Refining a nanobody against a bacterial plasmid maintenance system killer protein

An aspartate on a helix was the most contacted residue of this site on the plasmid maintenance system killer protein, touched by all three binding loops (CDRs) of the starting nanobody. All structures and binding effects described here were computed, and none was measured.

Target sequence: MIKNFKDKETERLFKTGISKKLPSHIIKTAIRKLDMLDAAYEIKDLEIPPGNRLERLKGNLKEYYSIRINDQYRIIFKFEQGNAYDVQIIDYHK

Starting nanobody: QVQLVESGGGLVQAGDSLRVSCAGSGFTSIPYAVGWFRQAPGKEREFVASIVGEDIAKYADSVRGRFTISRDNAESMMYLQMNSLKPEDTAVYYCAASLERRYGMREPSNYDYWGQGTQVTVSS

Co-folded model of the target and the binder:
Amino acid sequence: MIKNFKDKETERLFKTGISKKLPSHIIKTAIRKLDMLDAAYEIKDLEIPPGNRLERLKGNLKEYYSIRINDQYRIIFKFEQGNAYDVQIIDYHK
Amino acid sequence: QVQLVESGGGLVQAGDSLRVSCAGSGFTSIPYAVGWFRQAPGKEREFVASIVGEDIAKYADSVRGRFTISRDNAESMMYLQMNSLKPEDTAVYYCAASLERRYGMREPSNYDYWGQGTQVTVSS
Repeated sequence: MIKNFKDKETERLFKTGISKKLPSHIIKTAIRKLDMLDAAYEIKDLEIPPGNRLERLKGNLKEYYSIRINDQYRIIFKFEQGNAYDVQIIDYHK
Repeated sequence: QVQLVESGGGLVQAGDSLRVSCAGSGFTSIPYAVGWFRQAPGKEREFVASIVGEDIAKYADSVRGRFTISRDNAESMMYLQMNSLKPEDTAVYYCAASLERRYGMREPSNYDYWGQGTQVTVSS
């Protein structure tokens, strides 16, 4: 289950389905990926579908995982004992 | 008029499997969420499982790994496959649906349409 969020905009999107700050074209996908995260019992549940591109981050974010929304946006989060923490949608520009 | 009708309940022994079904009719669109809840005598209705969106399944901790929710949108059917049943699973099982997404979809108040329930009894 998602237990908390890093930022208010990600929280608003998950709780209401509405965001004024995020691009309208990612909203459906972002909601779906957040619902997948909320449904996960263990981290390996997020390996499916493969398009999630689940990975553990490095450096100062090594406690974080990420799953893909599209080529530009990802969801980052901590995950332990079936729960997700510090959930945030980030602009991941490559 | 929207209707949900559960079937497939019955009396089984601990360790058995059972499949309960929910037939939907009268919906104007495919429900965003469908779910199973249960209520034992003297207890509040509790979440069992839900599907949100097309295929995102969520489970209560007490049934995860033993129960599987599925849906057939073409036939307006929802199913709950219950394996490794325990006496603690004894309850009336209710199916529910919502046309719109609400937060988490684990709370009974998030669902607008309800069936009348099917009894599942698990003896030791």

Numbering runs sequentially along each chain, without an antibody scheme. The aspartate was the target's D35, in a helical stretch with I31, R32, M36, D38 and A39. Its F14, K15 and T16 lay in another helix, and M1, G17 and Y41 in loops. Each candidate carried replacements in the nanobody and was compared with the template, the best design up to that point.

1. The first candidate was A57K+E100K+R101S. In CDR2, A57 grazed the target's A39. In CDR3, E100 had no steady contact, while R101 formed a salt bridge with the target's D35, hydrogen-bonded to its F14 backbone and packed against I31. The candidate was predicted to bind much worse. Neither lysine gained a partner, and S101 only brushed the target's I31 and D35, so losing the arginine's reach and charge probably contributed.

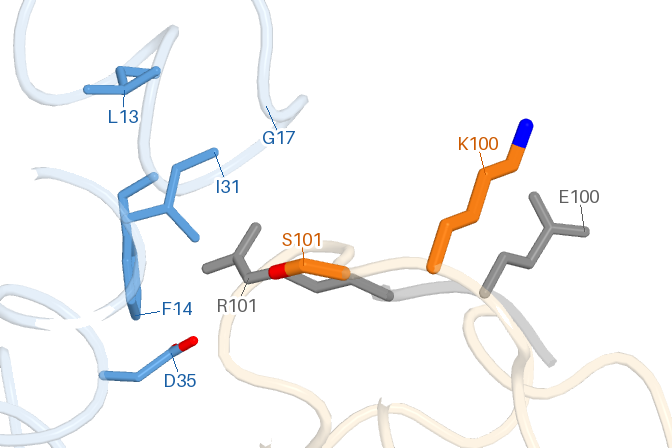
R101S and E100K near the target's F14, I31 and D35, with old side chains gray, new ones orange and target residues blue. Throughout, dashed lines are the polar contacts of just the one model drawn; the text follows the consensus of the predictions, so the two can differ.

2. Y32S+I56L+Y103M changed all three loops. Y32 in CDR1 hydrogen-bonded to the target's D35, I56 in CDR2 rested against its R32, D35 and M36, and Y103 in CDR3 lay on its F14 and K15. Much worse binding was predicted. No reliable pose emerged, leaving the cause unclear.

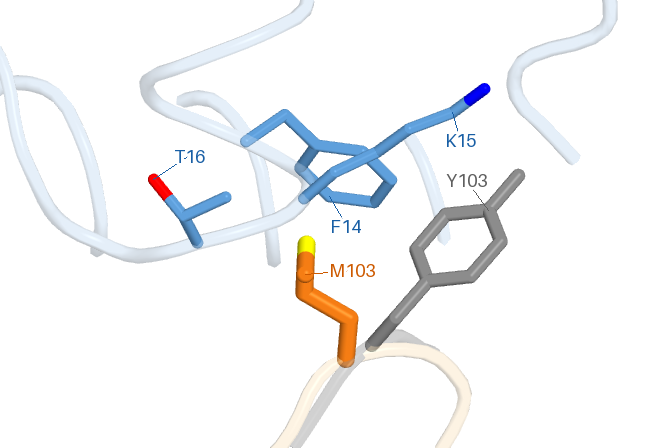
Y103M, laid onto the template's pose, beside the target's F14, K15 and T16.

3. Y32R+R101Y+G104K replaced Y32 and R101, both partners of the target's D35, and a CDR3 glycine that skimmed its D38. The combination was predicted to be very harmful, and the nanobody could not be placed with confidence. Extra positive charge near the aspartates was evidently not enough.

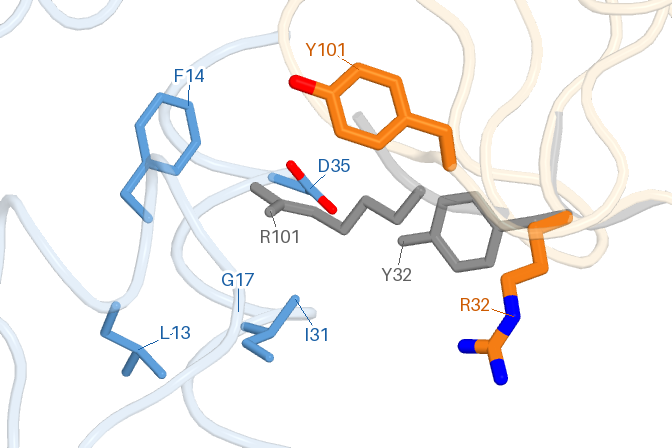
R101Y and Y32R, overlaid on the template's pose, near the target's F14, I31 and D35.

4. Next came V52I+G53R+R106P. In CDR2, V52 leaned on the target's D35 and G53 had no lasting contact. R106 in CDR3 packed against the target's M1 and held its D38 by a salt bridge and a hydrogen bond to the backbone. This candidate was predicted to bind far worse. I52 kept the valine's contact, but R53 and P106 engaged nothing steadily, and the nanobody's K58 lost its salt bridge to the target's D35. Weakened charge pairing was a likely cause.

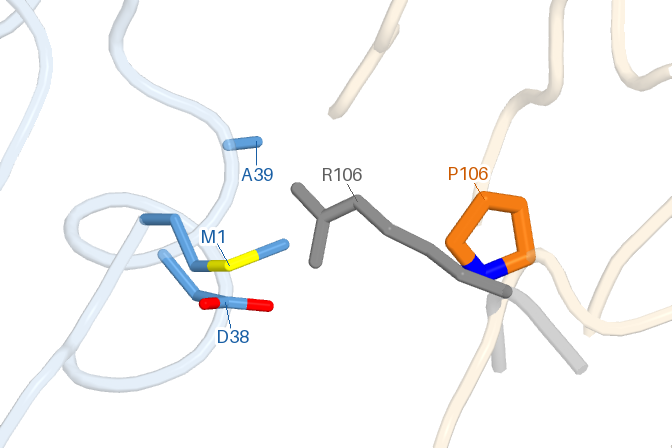
R106P beside the target's M1, D38 and A39.

5. R101S alone tested the arginine that spanned the target's F14, I31 and D35. It was predicted to be harmful, though less so than the first candidate. The serine merely grazed the target's I31, apparently too short to maintain the arginine's bonds in this version of the loop.

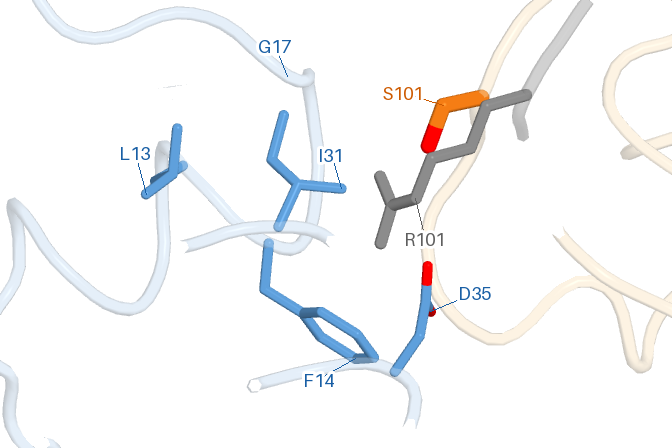
R101S among the target's F14, I31 and D35.

6. I56P+K58S+R101F altered I56, which lay on the target's helix, R101, which paired with its D35, and K58 in CDR2, which formed salt bridges with its D35 and D38 and touched A39. Predicted binding was much worse, with no trustworthy pose. Stripping positive charges from an acidic patch may have mattered, as may the proline's rigid backbone.

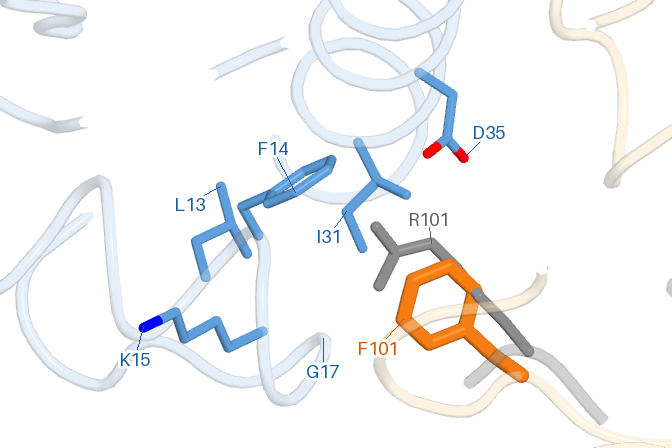
R101F, placed on the template's pose, near the target's F14, I31 and D35.

7. E100K alone reversed a CDR3 charge that had no steady partner on the target. The candidate was predicted to bind much worse. K100 also stayed clear, yet the nanobody's K58 lost its salt bridge to the target's D35, and R106 let go of the target's M1 and D38 backbone. The effect seemed indirect, perhaps through loop shape.

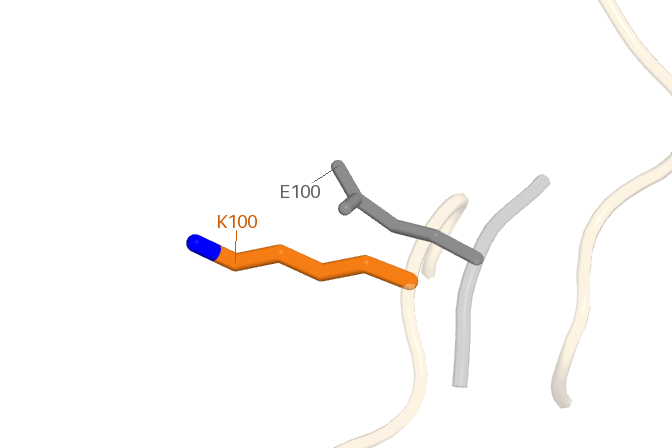
E100K, with no target residue close enough to be drawn.

8. Y32V+I56L+G104R revisited the tyrosine bonded to the target's D35, the isoleucine against its R32, D35 and M36, and the glycine near its D38. The set was predicted to be strongly harmful. Without a dependable pose, the loss could not be traced to any one replacement.

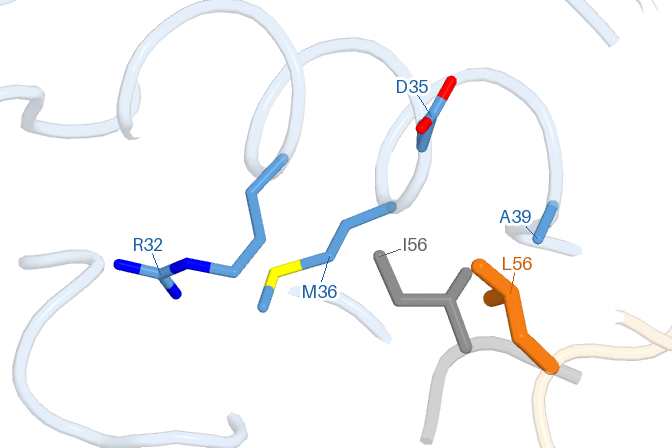
I56L beside the target's R32, D35, M36 and A39.

9. V52W enlarged the CDR2 valine that sat against the target's D35. It was predicted to make binding much worse. The tryptophan settled on the target's A39, and the nanobody's E54 gained a salt bridge to the target's R32, but K58 lost its salt bridge to the target's D35 and its packing on D38. The bulky ring probably pushed CDR2 out of register.

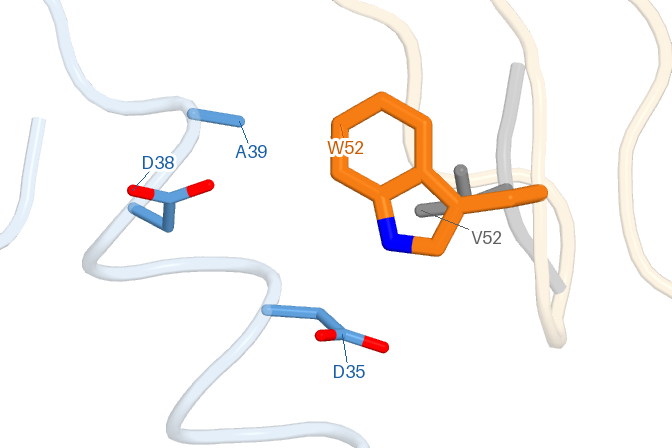
V52W near the target's D35, D38 and A39.

10. A57K+R101S+Y103G changed the alanine near the target's A39, the arginine paired with its D35 and the tyrosine covering its F14 and K15. This candidate was predicted to bind better and became the template. S101 now hydrogen-bonded to the target's D35, and G103 bonded backbone to backbone with its F14 and K15. The nanobody's R102 gained packing on the target's T16, and Y59 a backbone hydrogen bond to its Y41. K57 still made only glancing contact. Glycine may have let CDR3 settle closer and accommodate the previously costly serine, although Y103G was not tested alone.

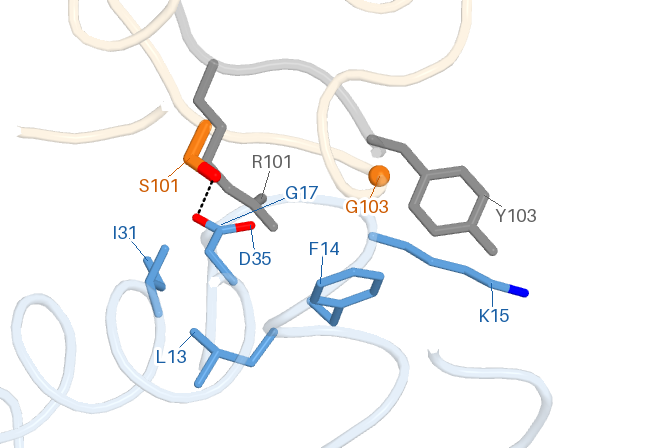
R101S and Y103G near the target's F14, K15, I31 and D35.

11. S29G removed a CDR1 side chain with no steady target contact. It was predicted to be harmless but no real improvement, and was not kept. The glycine likewise made no contact, consistent with a position outside the interface.

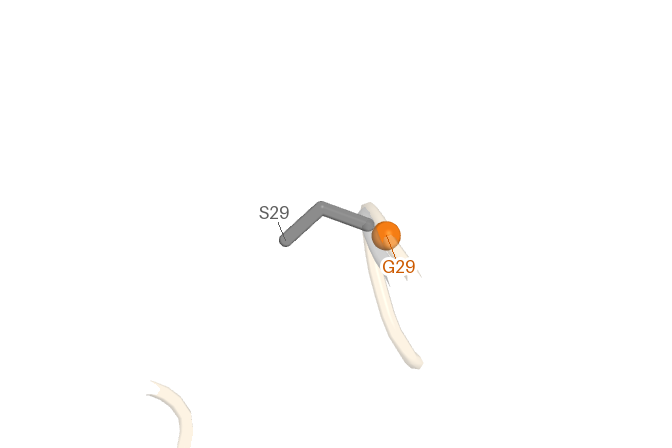
S29G, with no target residue near enough to show.

12. Y32S+Y59D+R106D replaced Y32, bonded to the target's D35, Y59 in CDR2, bonded through the backbone to its Y41, and R106, which held its D38 and M1. The candidate was predicted to bind far worse and had no convincing pose. An aspartate at 106 would be expected to repel the target's D38, one possible cause among several.

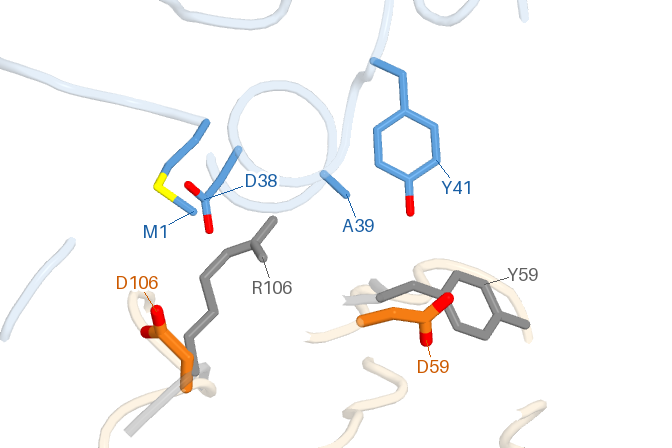
R106D and Y59D near the target's M1, D38, A39 and Y41.

13. Y32M+V52Y+R106Y exchanged Y32 and V52, both touching the target's D35, and the arginine on its D38. The prediction was for much worse binding, again with an uncertain pose. Bulk at 52 and lost charge at 106 echoed earlier setbacks, but could not be separated here.

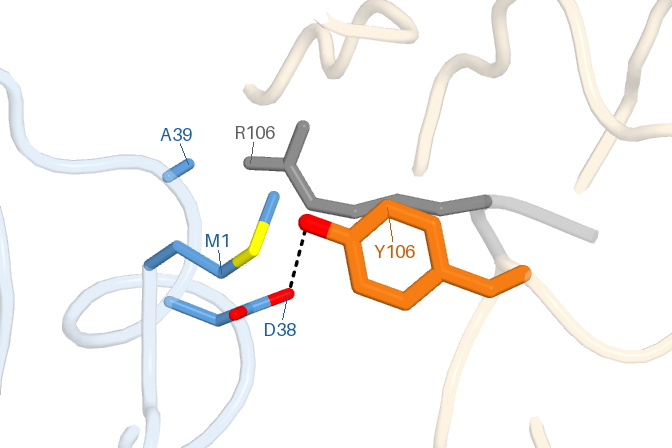
R106Y beside the target's M1, D38 and A39.

14. M105F put a ring in place of a CDR3 methionine that had no steady contact. It was predicted to be helpful and was carried forward. F105 had no steady contact either, but the neighboring G104 gained a backbone hydrogen bond to the target's D35. Meanwhile the nanobody's Y32 and S101 lost their bonds to that aspartate, and G103 its bond to the target's K15. The ring may have reshaped the loop, though these contacts alone did not explain the gain.

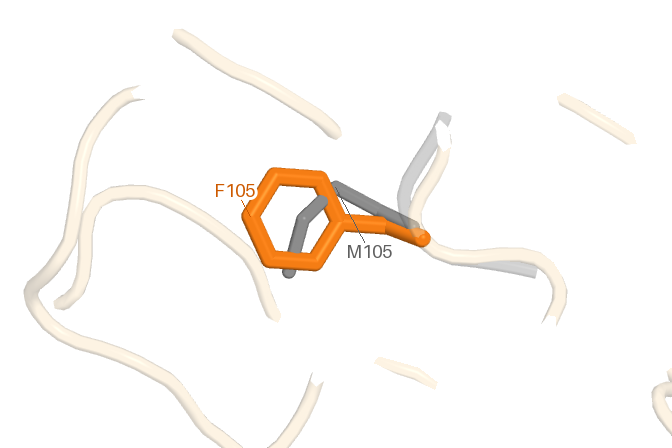
M105F, with no target residue within drawing range.

15. Y32E+E100K+N110D changed Y32, which by now only brushed the target's I31 and D35, and the CDR3 residues E100 and N110, which had no steady contacts. The candidate was predicted to bind better and became the new template. None of the new side chains engaged the target steadily. The nanobody's R102 gained a hydrogen bond to the target's K15 backbone, while V52 lost its packing on the target's D35. E100K had been damaging in the starting design, so context apparently mattered; the new acids might have balanced its charge.

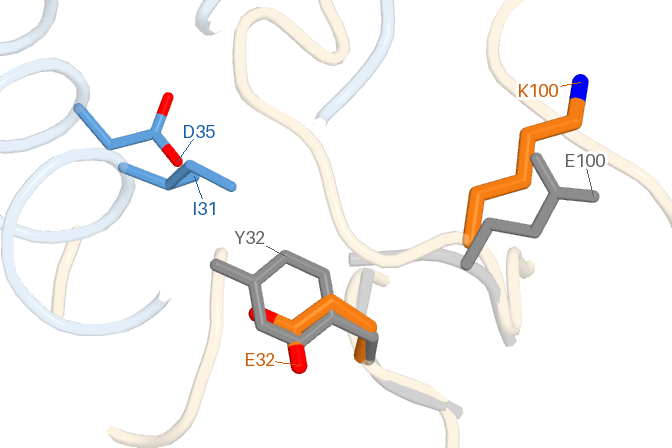
Y32E and E100K, with the target's I31 and D35.

16. S101T+G103N+G104W enlarged small CDR3 residues. S101 skimmed the target's T16, G17 and I31, while the backbones of G103 and G104 bonded to its F14 and D35, respectively. Binding was predicted to be much worse. W104 packed against the target's F5, F14 and K15, but the glycines' bonds vanished and R102 traded its bond to the target's K15 for one to F14. Added packing apparently could not repay the disturbed backbone fit.

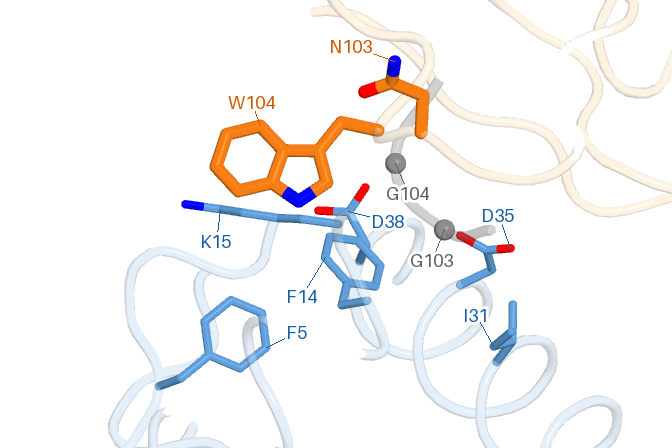
G104W and G103N near the target's F5, F14, K15 and D35.

17. G103P targeted only the glycine bonded to the target's F14 backbone. It was predicted to be very harmful. Proline packed against the target's F14, G17 and I31, but the backbone bond disappeared, and R102 lost its bond to the target's K15 and its packing on T16. Proline has no amide hydrogen and restricts backbone angles, either of which could explain this.

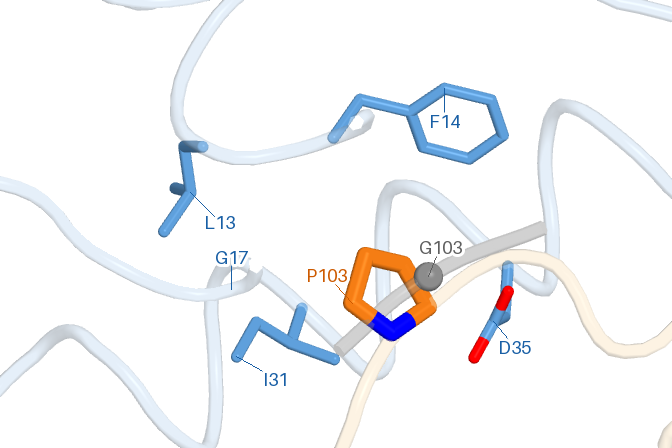
G103P among the target's F14, G17 and I31.

18. K58H swapped the lysine that bridged the target's D35 and D38 and packed against A39. The candidate was predicted to bind much worse. Histidine hydrogen-bonded to the target's D38 and still touched A39, but formed no salt bridge, and R102 lost its bond to the target's K15. Shorter and mostly uncharged, histidine was probably unable to serve both aspartates.

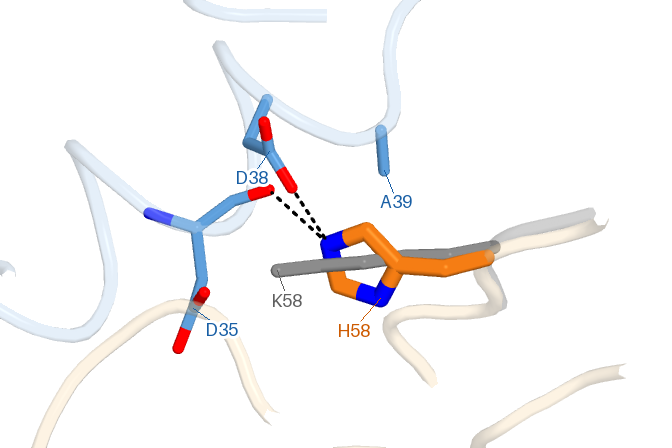
K58H facing the target's D35, D38 and A39.

19. S101G+R102W+G103R replaced the lightly touching S101, R102, which lay on the target's K15 and T16, and G103, bonded to its F14. Together they were predicted to be highly harmful. W102 shifted to the target's T16 and G17, G101 and R103 made only faint contact, and G104 lost its bond to the target's D35. The loop had probably lost its close fit.

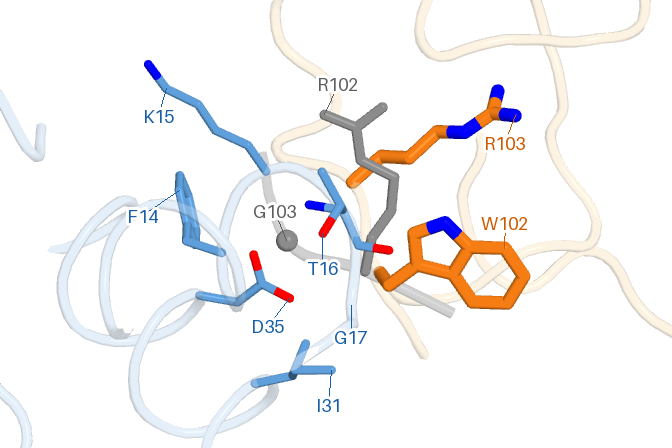
R102W and G103R near the target's F14, K15, T16 and D35.

Candidate 15 was the best overall, carrying Y32E+A57K+E100K+R101S+Y103G+M105F+N110D. It was predicted to bind far better than the starting nanobody, with a confidently modelled interface.

Final nanobody: QVQLVESGGGLVQAGDSLRVSCAGSGFTSIPEAVGWFRQAPGKEREFVASIVGEDIKKYADSVRGRFTISRDNAESMMYLQMNSLKPEDTAVYYCAASLKSRGGFREPSDYDYWGQGTQVTVSS

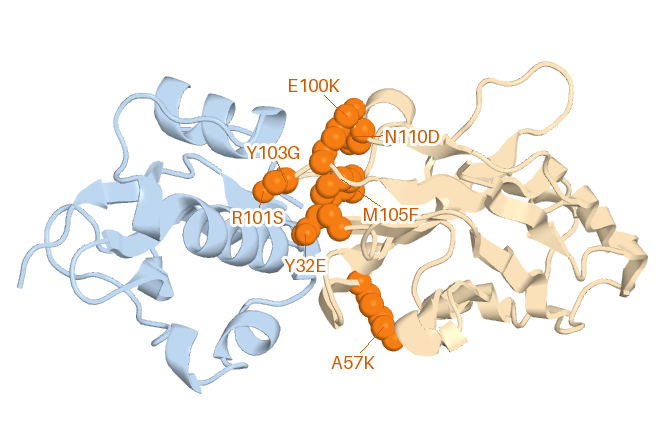
The final complex, with the target pale blue, the nanobody pale orange and side chains that differ from the start as orange spheres.

The predictions favored a binder with long, positively charged side chains facing the target's aspartates: K58 for D35 and D38, and R106 for D38 and the nearby M1. Hydrophobic I56 covered the target's D35 and M36, and framework R64 rested on its Y41. In CDR3, they favored glycines at 103 and 104, bonding through the backbone to the target's F14 and D35, with R102 lying along its K15 and T16. Phenylalanine was preferred to methionine at 105, despite having no steady contact.

The predictions argued against tryptophan at 52, histidine at 58 and proline at 103. Combinations that removed R106 or enlarged G104 also fared badly. R101S and E100K were favored only alongside other replacements, so neither should be transferred to another loop without being reassessed.